Designing a minibinder against the methyltransferase UbiE

The target is UbiE from Eubacteriales, a C-methyltransferase of ubiquinone and menaquinone biosynthesis. The site is a largely hydrophobic surface of helices and strands, bordered by loops and charged residues.

Target sequence: MILSDIGAGTGIFSFPAAKISSNDIYALEISDSMIELLKNRTTEQNTKNIIIKKVDSNVLPLDNNSCDMAIMVTVLHEIEDKEYMLNEIKRVLKEKGRLMIIEFHKRKTPMGPPIDNRLSEEYVEEICNDNQLKTIEKFSLGDNFYCAIFET

Starting binder, 71 residues: MLTETQKELLERIKEKYDIDEEEFRELQEAYLIYIRFFKFIEAESEEEAFEIFVDNYPEIREYIKEFVRRN

Backbone model:
Amino acid sequence: MILSDIGAGTGIFSFPAAKISSNDIYALEISDSMIELLKNRTTEQNTKNIIIKKVDSNVLPLDNNSCDMAIMVTVLHEIEDKEYMLNEIKRVLKEKGRLMIIEFHKRKTPMGPPIDNRLSEEYVEEICNDNQLKTIEKFSLGDNFYCAIFET
Amino acid sequence: MLTETQKELLERIKEKYDIDEEEFRELQEAYLIYIRFFKFIEAESEEEAFEIFVDNYPEIREYIKEFVRRN
């Protein structure tokens, strides 16, 4: 199962994934400093199956139907043209591919960005469904986050 | 969500690494995220996902700190 980590940061999901899977993991990032951190960490850990790619816009640097699954953890709320990004995700996902989104609850929480910058669970489900990403599962993750899983 | 066995193990991790209550709360929440993530990508069961988490804990602790700092 091939994973795309959209907005990988320092690889807090990509590196654990690489330890349990022999398949390629695409670590996608817009920040040159995060990309440098990712490269250094792959060397330090001798990780062979993480492929780091820079995202210069909302266009994902991946081929059509190249991934079985994708994640966006605390990334979607930062993206201006969310519909464009969701359609790029659909493009790179294989048929029956899955997308996991984790975001802050749009309410007072112990941590997180300003509430006005957050996305409600209802809104995320609506924009994904409106873009033909079918809801598979939804649940809270502790006090701060919700998780929603979609299928193409 | 956490089983009694999982709570007990997280308490032992708390003691072993001298984790204060605020960090422990963050650990418990991050554990839920990672268990679901491991189940999403590979693990066939929560027991398998739990074992992956425990086997990699020192590194995951640093990832939790990075995640908190990021957000």

The binder lays its second helix across the site, with its third helix alongside. Every structure here, and every gain, loss or lack of change, is computed rather than measured. All mutations are in the binder, and each mutant is built on and compared with the current lead, initially the starting design.

Mutant 1. Glu29Ile, Tyr34Trp and Phe40Lys, all in helix 2, are together far inferior by the score. In the current lead, Glu29 hydrogen-bonds to the target's Asp143–Asn144 loop, Tyr34 bonds to the backbone of target Ile12, and Phe40 rests against target Met69, Ile71, Met100 and Ile149. The mutant cannot be placed reliably. A charge in that greasy patch is plausibly costly, although the three effects cannot be separated.

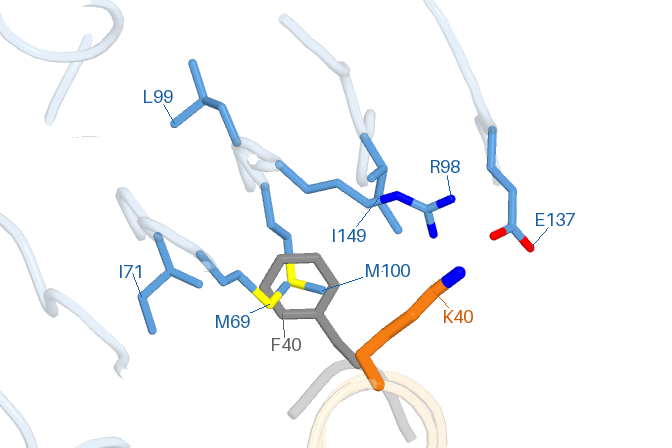
Phe40Lys beside target Met69, Ile71, Met100 and Ile149, with the old side chain gray, the new one orange and target residues blue. In every panel, a dashed line is a polar contact in that particular model; the text follows the consensus of the predictions, so the two can differ.

Mutant 2. Asn56Gln, in helix 3, is predicted to diminish binding. Asn56 hydrogen-bonds to target Lys19, whereas glutamine only grazes that lysine and target Pro16. The extra methylene probably carries the amide out of position.

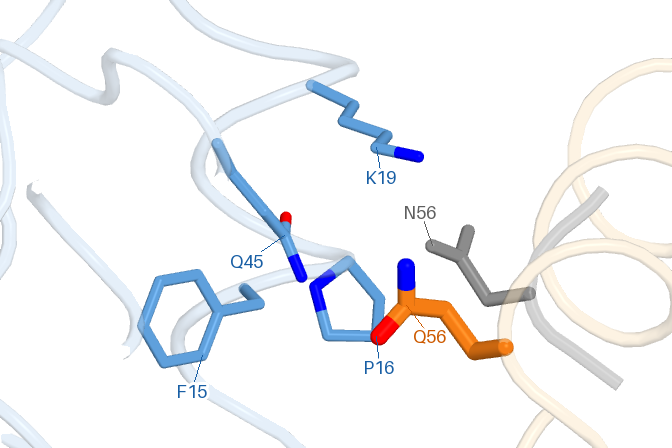
Asn56Gln with target Pro16 and Lys19, the old binder overlaid on the new pose.

Mutant 3. Arg36Gly, in helix 2, is superior by the score and becomes the current lead. Glycine gives up a salt bridge to target Glu137 and packing against target Phe139 and Leu141. However, binder Lys39 takes over the bridge, while binder Ile33 and Phe37 reach target Ile102 and Met100, respectively. Removing the long side chain may let its neighbours settle closer.

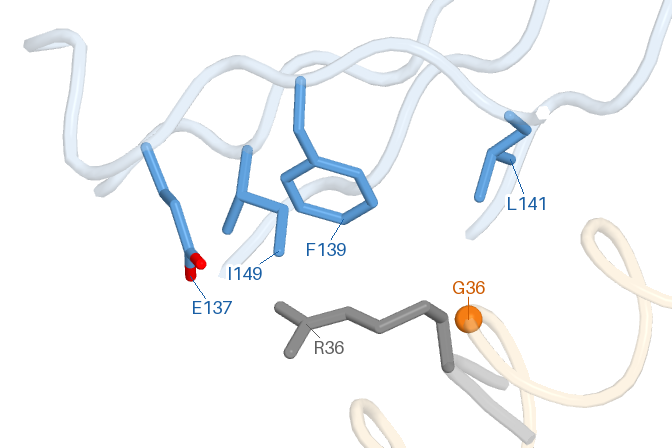
Arg36Gly with target Glu137, Phe139 and Leu141.

Mutant 4. Combining Glu59Leu, Phe67His and Val68Phe in helix 3 gives a design inferior by the score. Residue 59 moves from target Lys19 to Arg41 as the binder shifts. His67 hydrogen-bonds to target Thr74 but lacks the phenylalanine's contacts with target Ile12, Phe13 and Phe145. Phe68 gains packing against target Phe104, Met111 and Phe145, apparently too little to compensate.

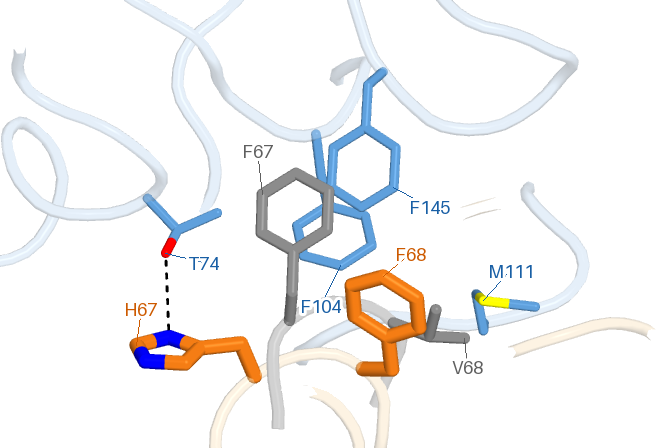
Phe67His and Val68Phe with target Thr74, Phe104, Met111 and Phe145, the old binder overlaid on the new pose.

Mutant 5. Ile33Leu and Phe37Val in helix 2, with Glu66Val in helix 3, are predicted to diminish binding sharply. Leu33 stays well packed. Phe37 spans target Leu3, Phe13, Ala17, Ile71 and Met100, of which the smaller valine reaches only Phe13. Val66 forfeits a hydrogen bond to target Thr10 and a salt bridge to target Arg41. Either loss could underlie the result and the altered pose.

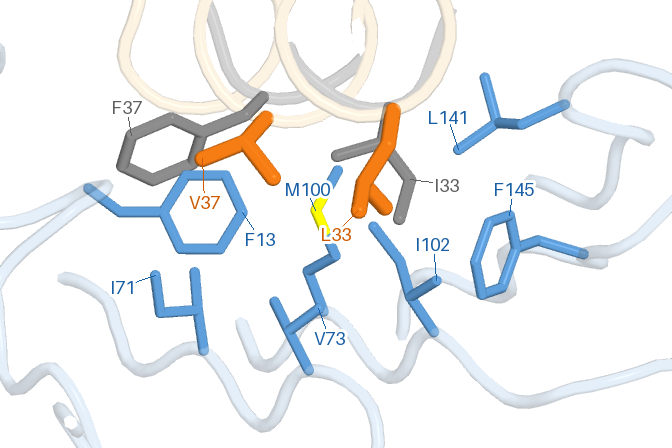
Ile33Leu and Phe37Val with target Phe13, Ile71, Met100 and Ile102.

Mutant 6. Tyr34Phe alone is far inferior by the score. The ring still lies against target Phe13 and Pro16, but without its hydroxyl it cannot bond to the backbone of target Ile12. The binder moves and Ile33 leaves target Ile102, suggesting that the bond helps seat helix 2 in this lead.

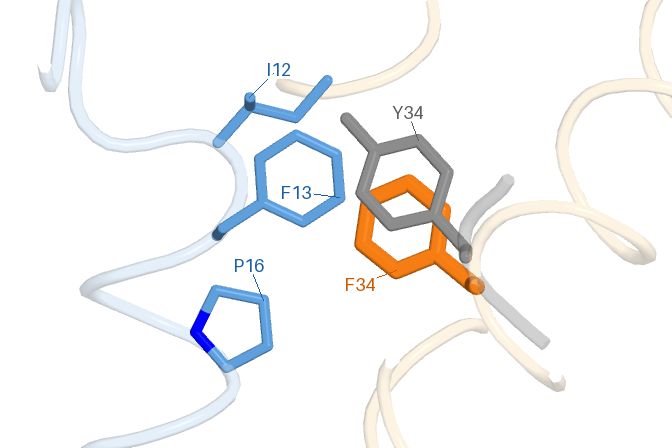
Tyr34Phe with target Ile12, Phe13 and Pro16.

Mutant 7. With Glu29Ser, Asn56Asp and the C-terminal Asn71Gln, predicted binding diminishes greatly. Ser29 keeps a hydrogen bond to target Asn144, and Asp56 forms a salt bridge with target Lys19. Gln71, however, loses target Met111 and only brushes Phe104, while binder Phe37 and Phe40 shed some strand contacts. The new charge pair seems not to offset the looser packing.

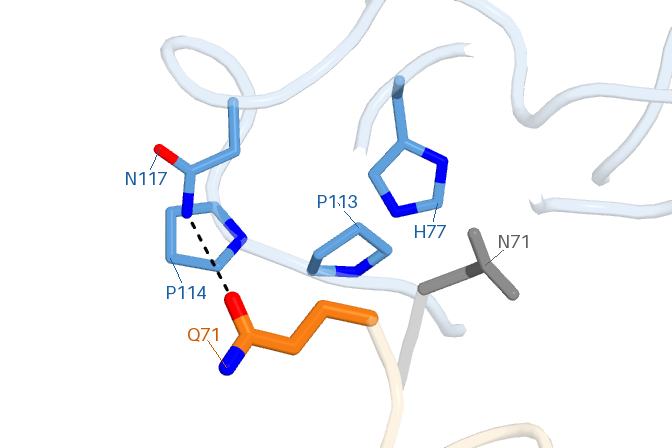
Asn71Gln with target His77, Pro113, Pro114 and Asn117, the old binder overlaid on the new pose.

Mutant 8. Glu29Ser, Tyr34Phe and Ile41Leu, along helix 2, prove far inferior by the score. Ser29 hardly reaches target Asn144, and Phe34 again lacks the backbone bond. Leu41 retains target Ala17 and Met69 but loses Leu3 and Ile20, so isoleucine's branching may fit better, though this mutant does not isolate it.

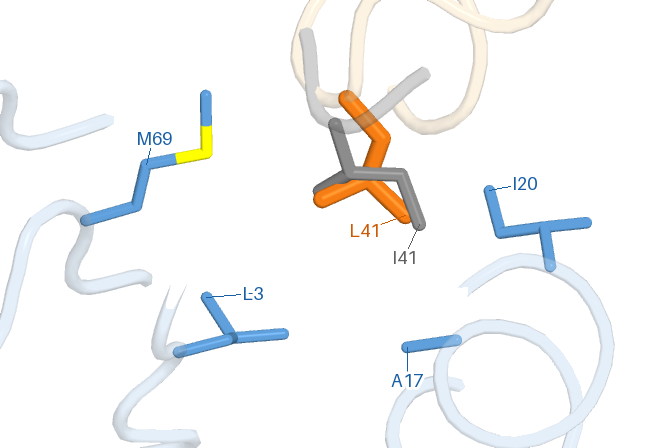
Ile41Leu with target Leu3, Ala17, Ile20 and Met69.

Mutant 9. Glu29Ser by itself is predicted to diminish binding severely. Glutamate hydrogen-bonds to target Asn144, whereas the serine mutant yields no dependable complex. Serine may be too short, or too weak an acceptor, to hold this loop, which could also contribute to mutants 7 and 8.

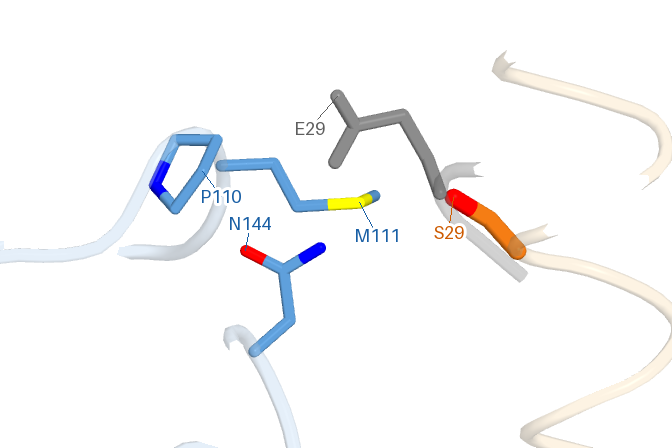
Glu29Ser overlaid on the earlier pose, with target Pro110, Met111 and Asn144.

Mutant 10. Met1Arg at the N-terminus, plus Glu66Arg and Arg70Tyr in helix 3, is far inferior by the score. Residue 1 loses its backbone hydrogen bond to target Asp143, and Arg66 abandons target Thr10 and Arg41, plausibly repelled by the latter. Tyr70 finds target Pro114, but the binder is displaced and helix 2 loses packing.

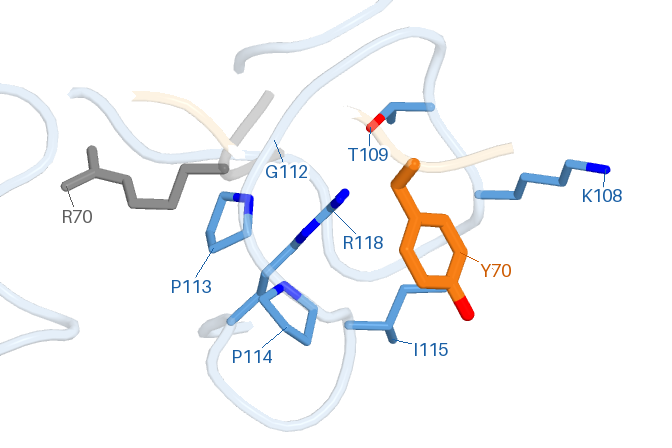
Arg70Tyr with target Pro113, Pro114 and Ile115, the old binder overlaid on the new pose.

Mutant 11. Leu32Lys and Phe40Pro in helix 2, with Glu59Ser in helix 3, greatly diminish predicted binding. The original residues touch target Leu141, the patch around Met69, and Lys19, respectively. No trustworthy arrangement emerges for the mutant. Proline removes the aromatic ring and probably distorts the helix, making it a likely but unproven cause.

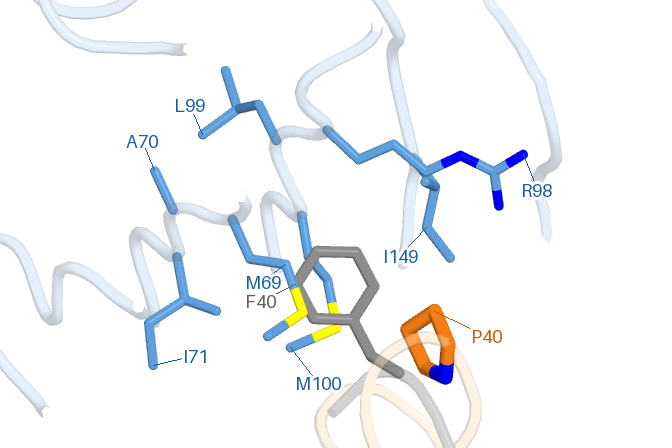
Phe40Pro overlaid on the earlier pose, with target Met69, Ile71 and Met100.

Mutant 12. Glu29Ser, Tyr34Phe and Asn71Gln together are far inferior by the score. The current lead uses these positions to hold target Asn144, Ile12 and Phe104, respectively, while the mutant's placement is too uncertain to read. The outcome agrees with the separate results for the first two mutations.

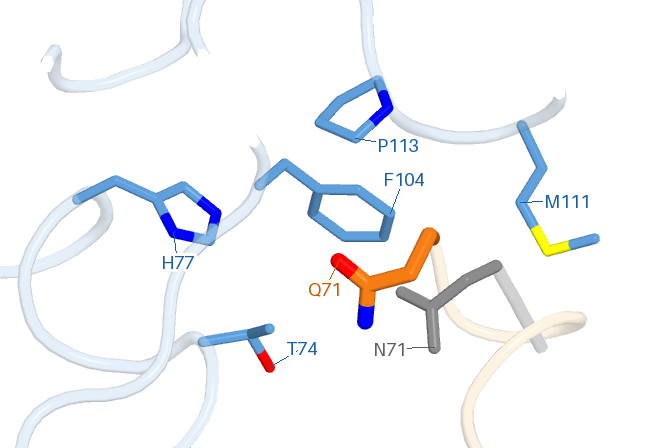
Asn71Gln with target Thr74, Phe104 and Met111.

Mutant 13. Glu29Asp, Tyr34Phe and Gly36Arg, all in helix 2, are predicted to boost binding, and all three pass into the current lead. Asp29 keeps the bond to target Asn144, adds bonds to the backbone of Asp143 and Asn144, and nestles against target Gly142 and Phe145. Phe34 contacts target Ile12 and Phe13 without a hydrogen bond. The restored Arg36 reclaims target Glu137 from binder Lys39, and binder Gln6 bonds to the backbone of target Ser140. Phe34 and Arg36 each fare worse in earlier single comparisons, so the shorter carboxylate may be compensating, but only the combination is tested.

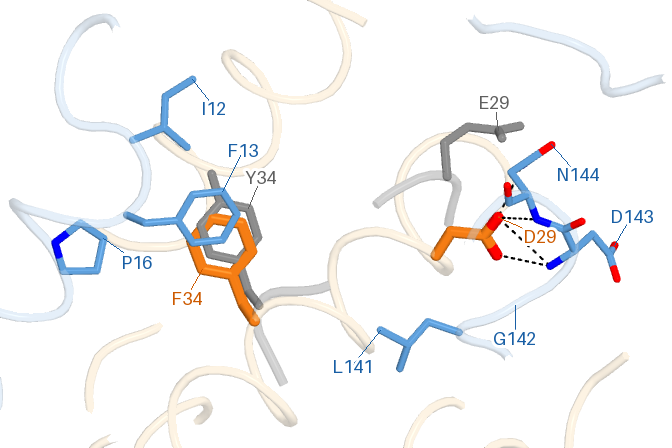
Glu29Asp and Tyr34Phe with target Ile12, Phe13, Asp143 and Asn144.

Mutant 14. Arg70Gln, at the end of helix 3, is far inferior by the score. Both side chains merely skim target Thr10 and Ile12, so the contacts do not explain the drop.

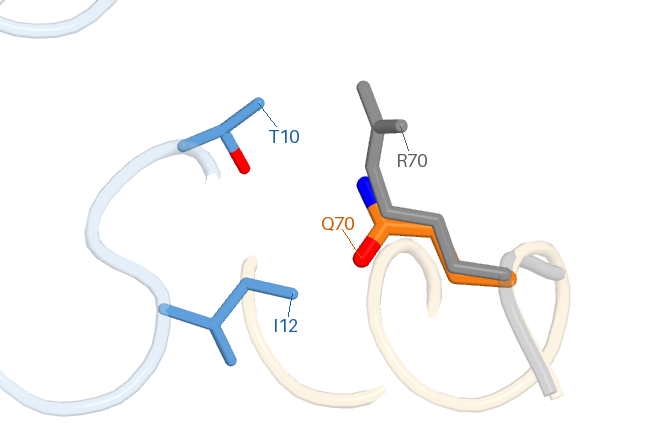
Arg70Gln with target Thr10 and Ile12.

Mutant 15. Leu2Val near the N-terminus, with Phe40His and Glu66Arg, is predicted to diminish binding heavily. Val2 loses target Gly142. The smaller, more polar His40 keeps target Met69, Met100 and Ile149 but releases Ile71, Arg98 and Leu99. Arg66 cannot form the salt bridge to target Arg41, and the binder repositions. Each loss may contribute.

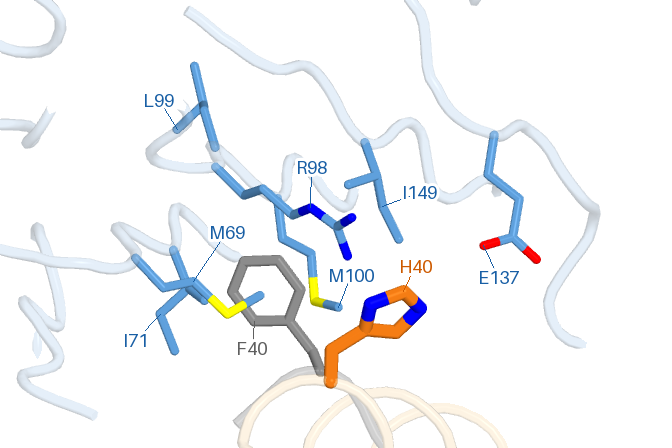
Phe40His with target Met69, Ile71, Met100 and Ile149.

Mutant 16. Phe34Ile in helix 2, with Tyr63Phe and Glu66Arg in helix 3, comes out far inferior by the score. Ile34 keeps target Phe13 but loses Ile12. Phe63 preserves the ring's packing while dropping its hydrogen bond to target Gln45. Arg66 now sits close to target Arg41, probably turning an attraction into a repulsion.

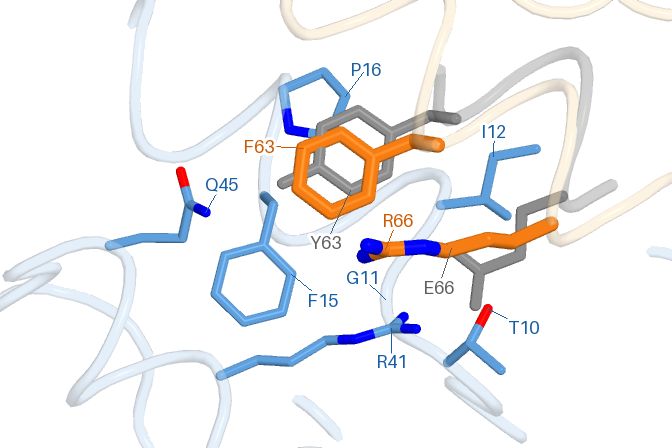
Tyr63Phe and Glu66Arg with target Thr10, Ile12, Arg41 and Gln45.

Mutant 17. Arg36Phe in helix 2, with Val54Glu and Pro58Glu in helix 3, is superior by the score and becomes the current lead. Phe36 gives up the salt bridge to target Glu137, keeps Phe139 and adds Leu141, a nonpolar pair that suits an aromatic ring. Positions 54 and 58 make no lasting target contact before or after, though glutamate may favor the helix at both. The credit cannot be divided.

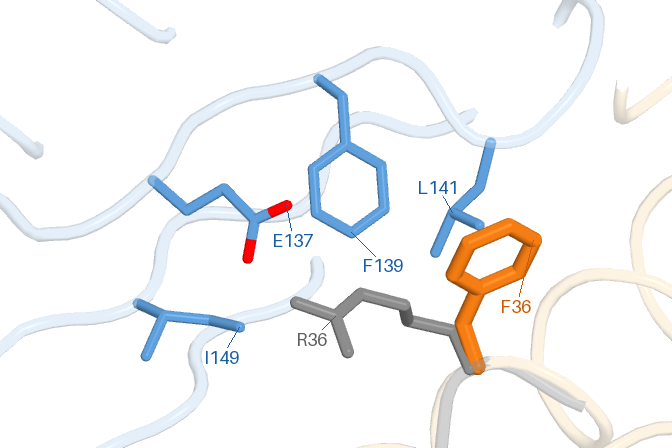
Arg36Phe with target Glu137, Phe139 and Leu141.

The best design overall is mutant 17, far superior to the start by the score and with a confidently predicted interface. It carries Glu29Asp, Tyr34Phe, Arg36Phe, Val54Glu and Pro58Glu.

Final sequence: MLTETQKELLERIKEKYDIDEEEFRELQDAYLIFIFFFKFIEAESEEEAFEIFEDNYEEIREYIKEFVRRN

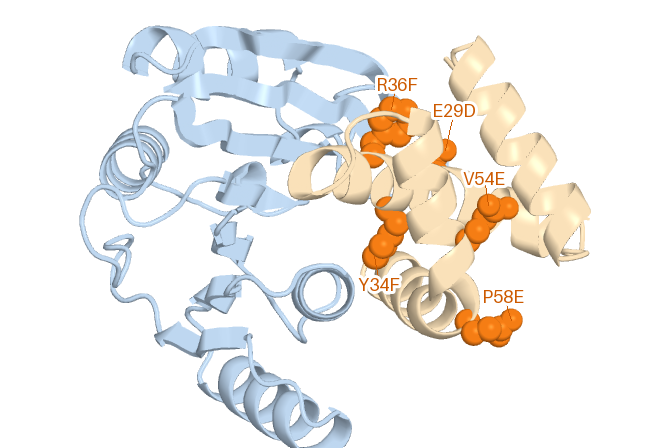
The final complex, with the target pale blue, the binder pale orange and side chains that differ from the start as orange spheres.

Against this target, the predictions favor a bulky hydrophobic face on helix 2. Binder Ile33, Phe37, Phe40 and Ile41 cover the surface around target Phe13, Ala17, Met69 and Ile71. Position 29 does best with a carboxylate facing the target's Asn144 loop. Positions 34 and 36 depend on context: Phe34 succeeds only alongside Asp29, and glycine alone or phenylalanine with other changes improves on Arg36, so its salt bridge appears dispensable. On helix 3, the favored designs keep Asn56 and Glu59 beside target Lys19, aromatic Tyr63 and Phe67 around target Ile12, Glu66 paired with target Arg41, and Arg70 for unclear reasons.

The predictions argue directly against serine at binder position 29 and glutamine at 56 or 70. From combined mutations only, they also disfavor a small residue at 37, a polar residue or proline at 40, and arginine or valine at 66.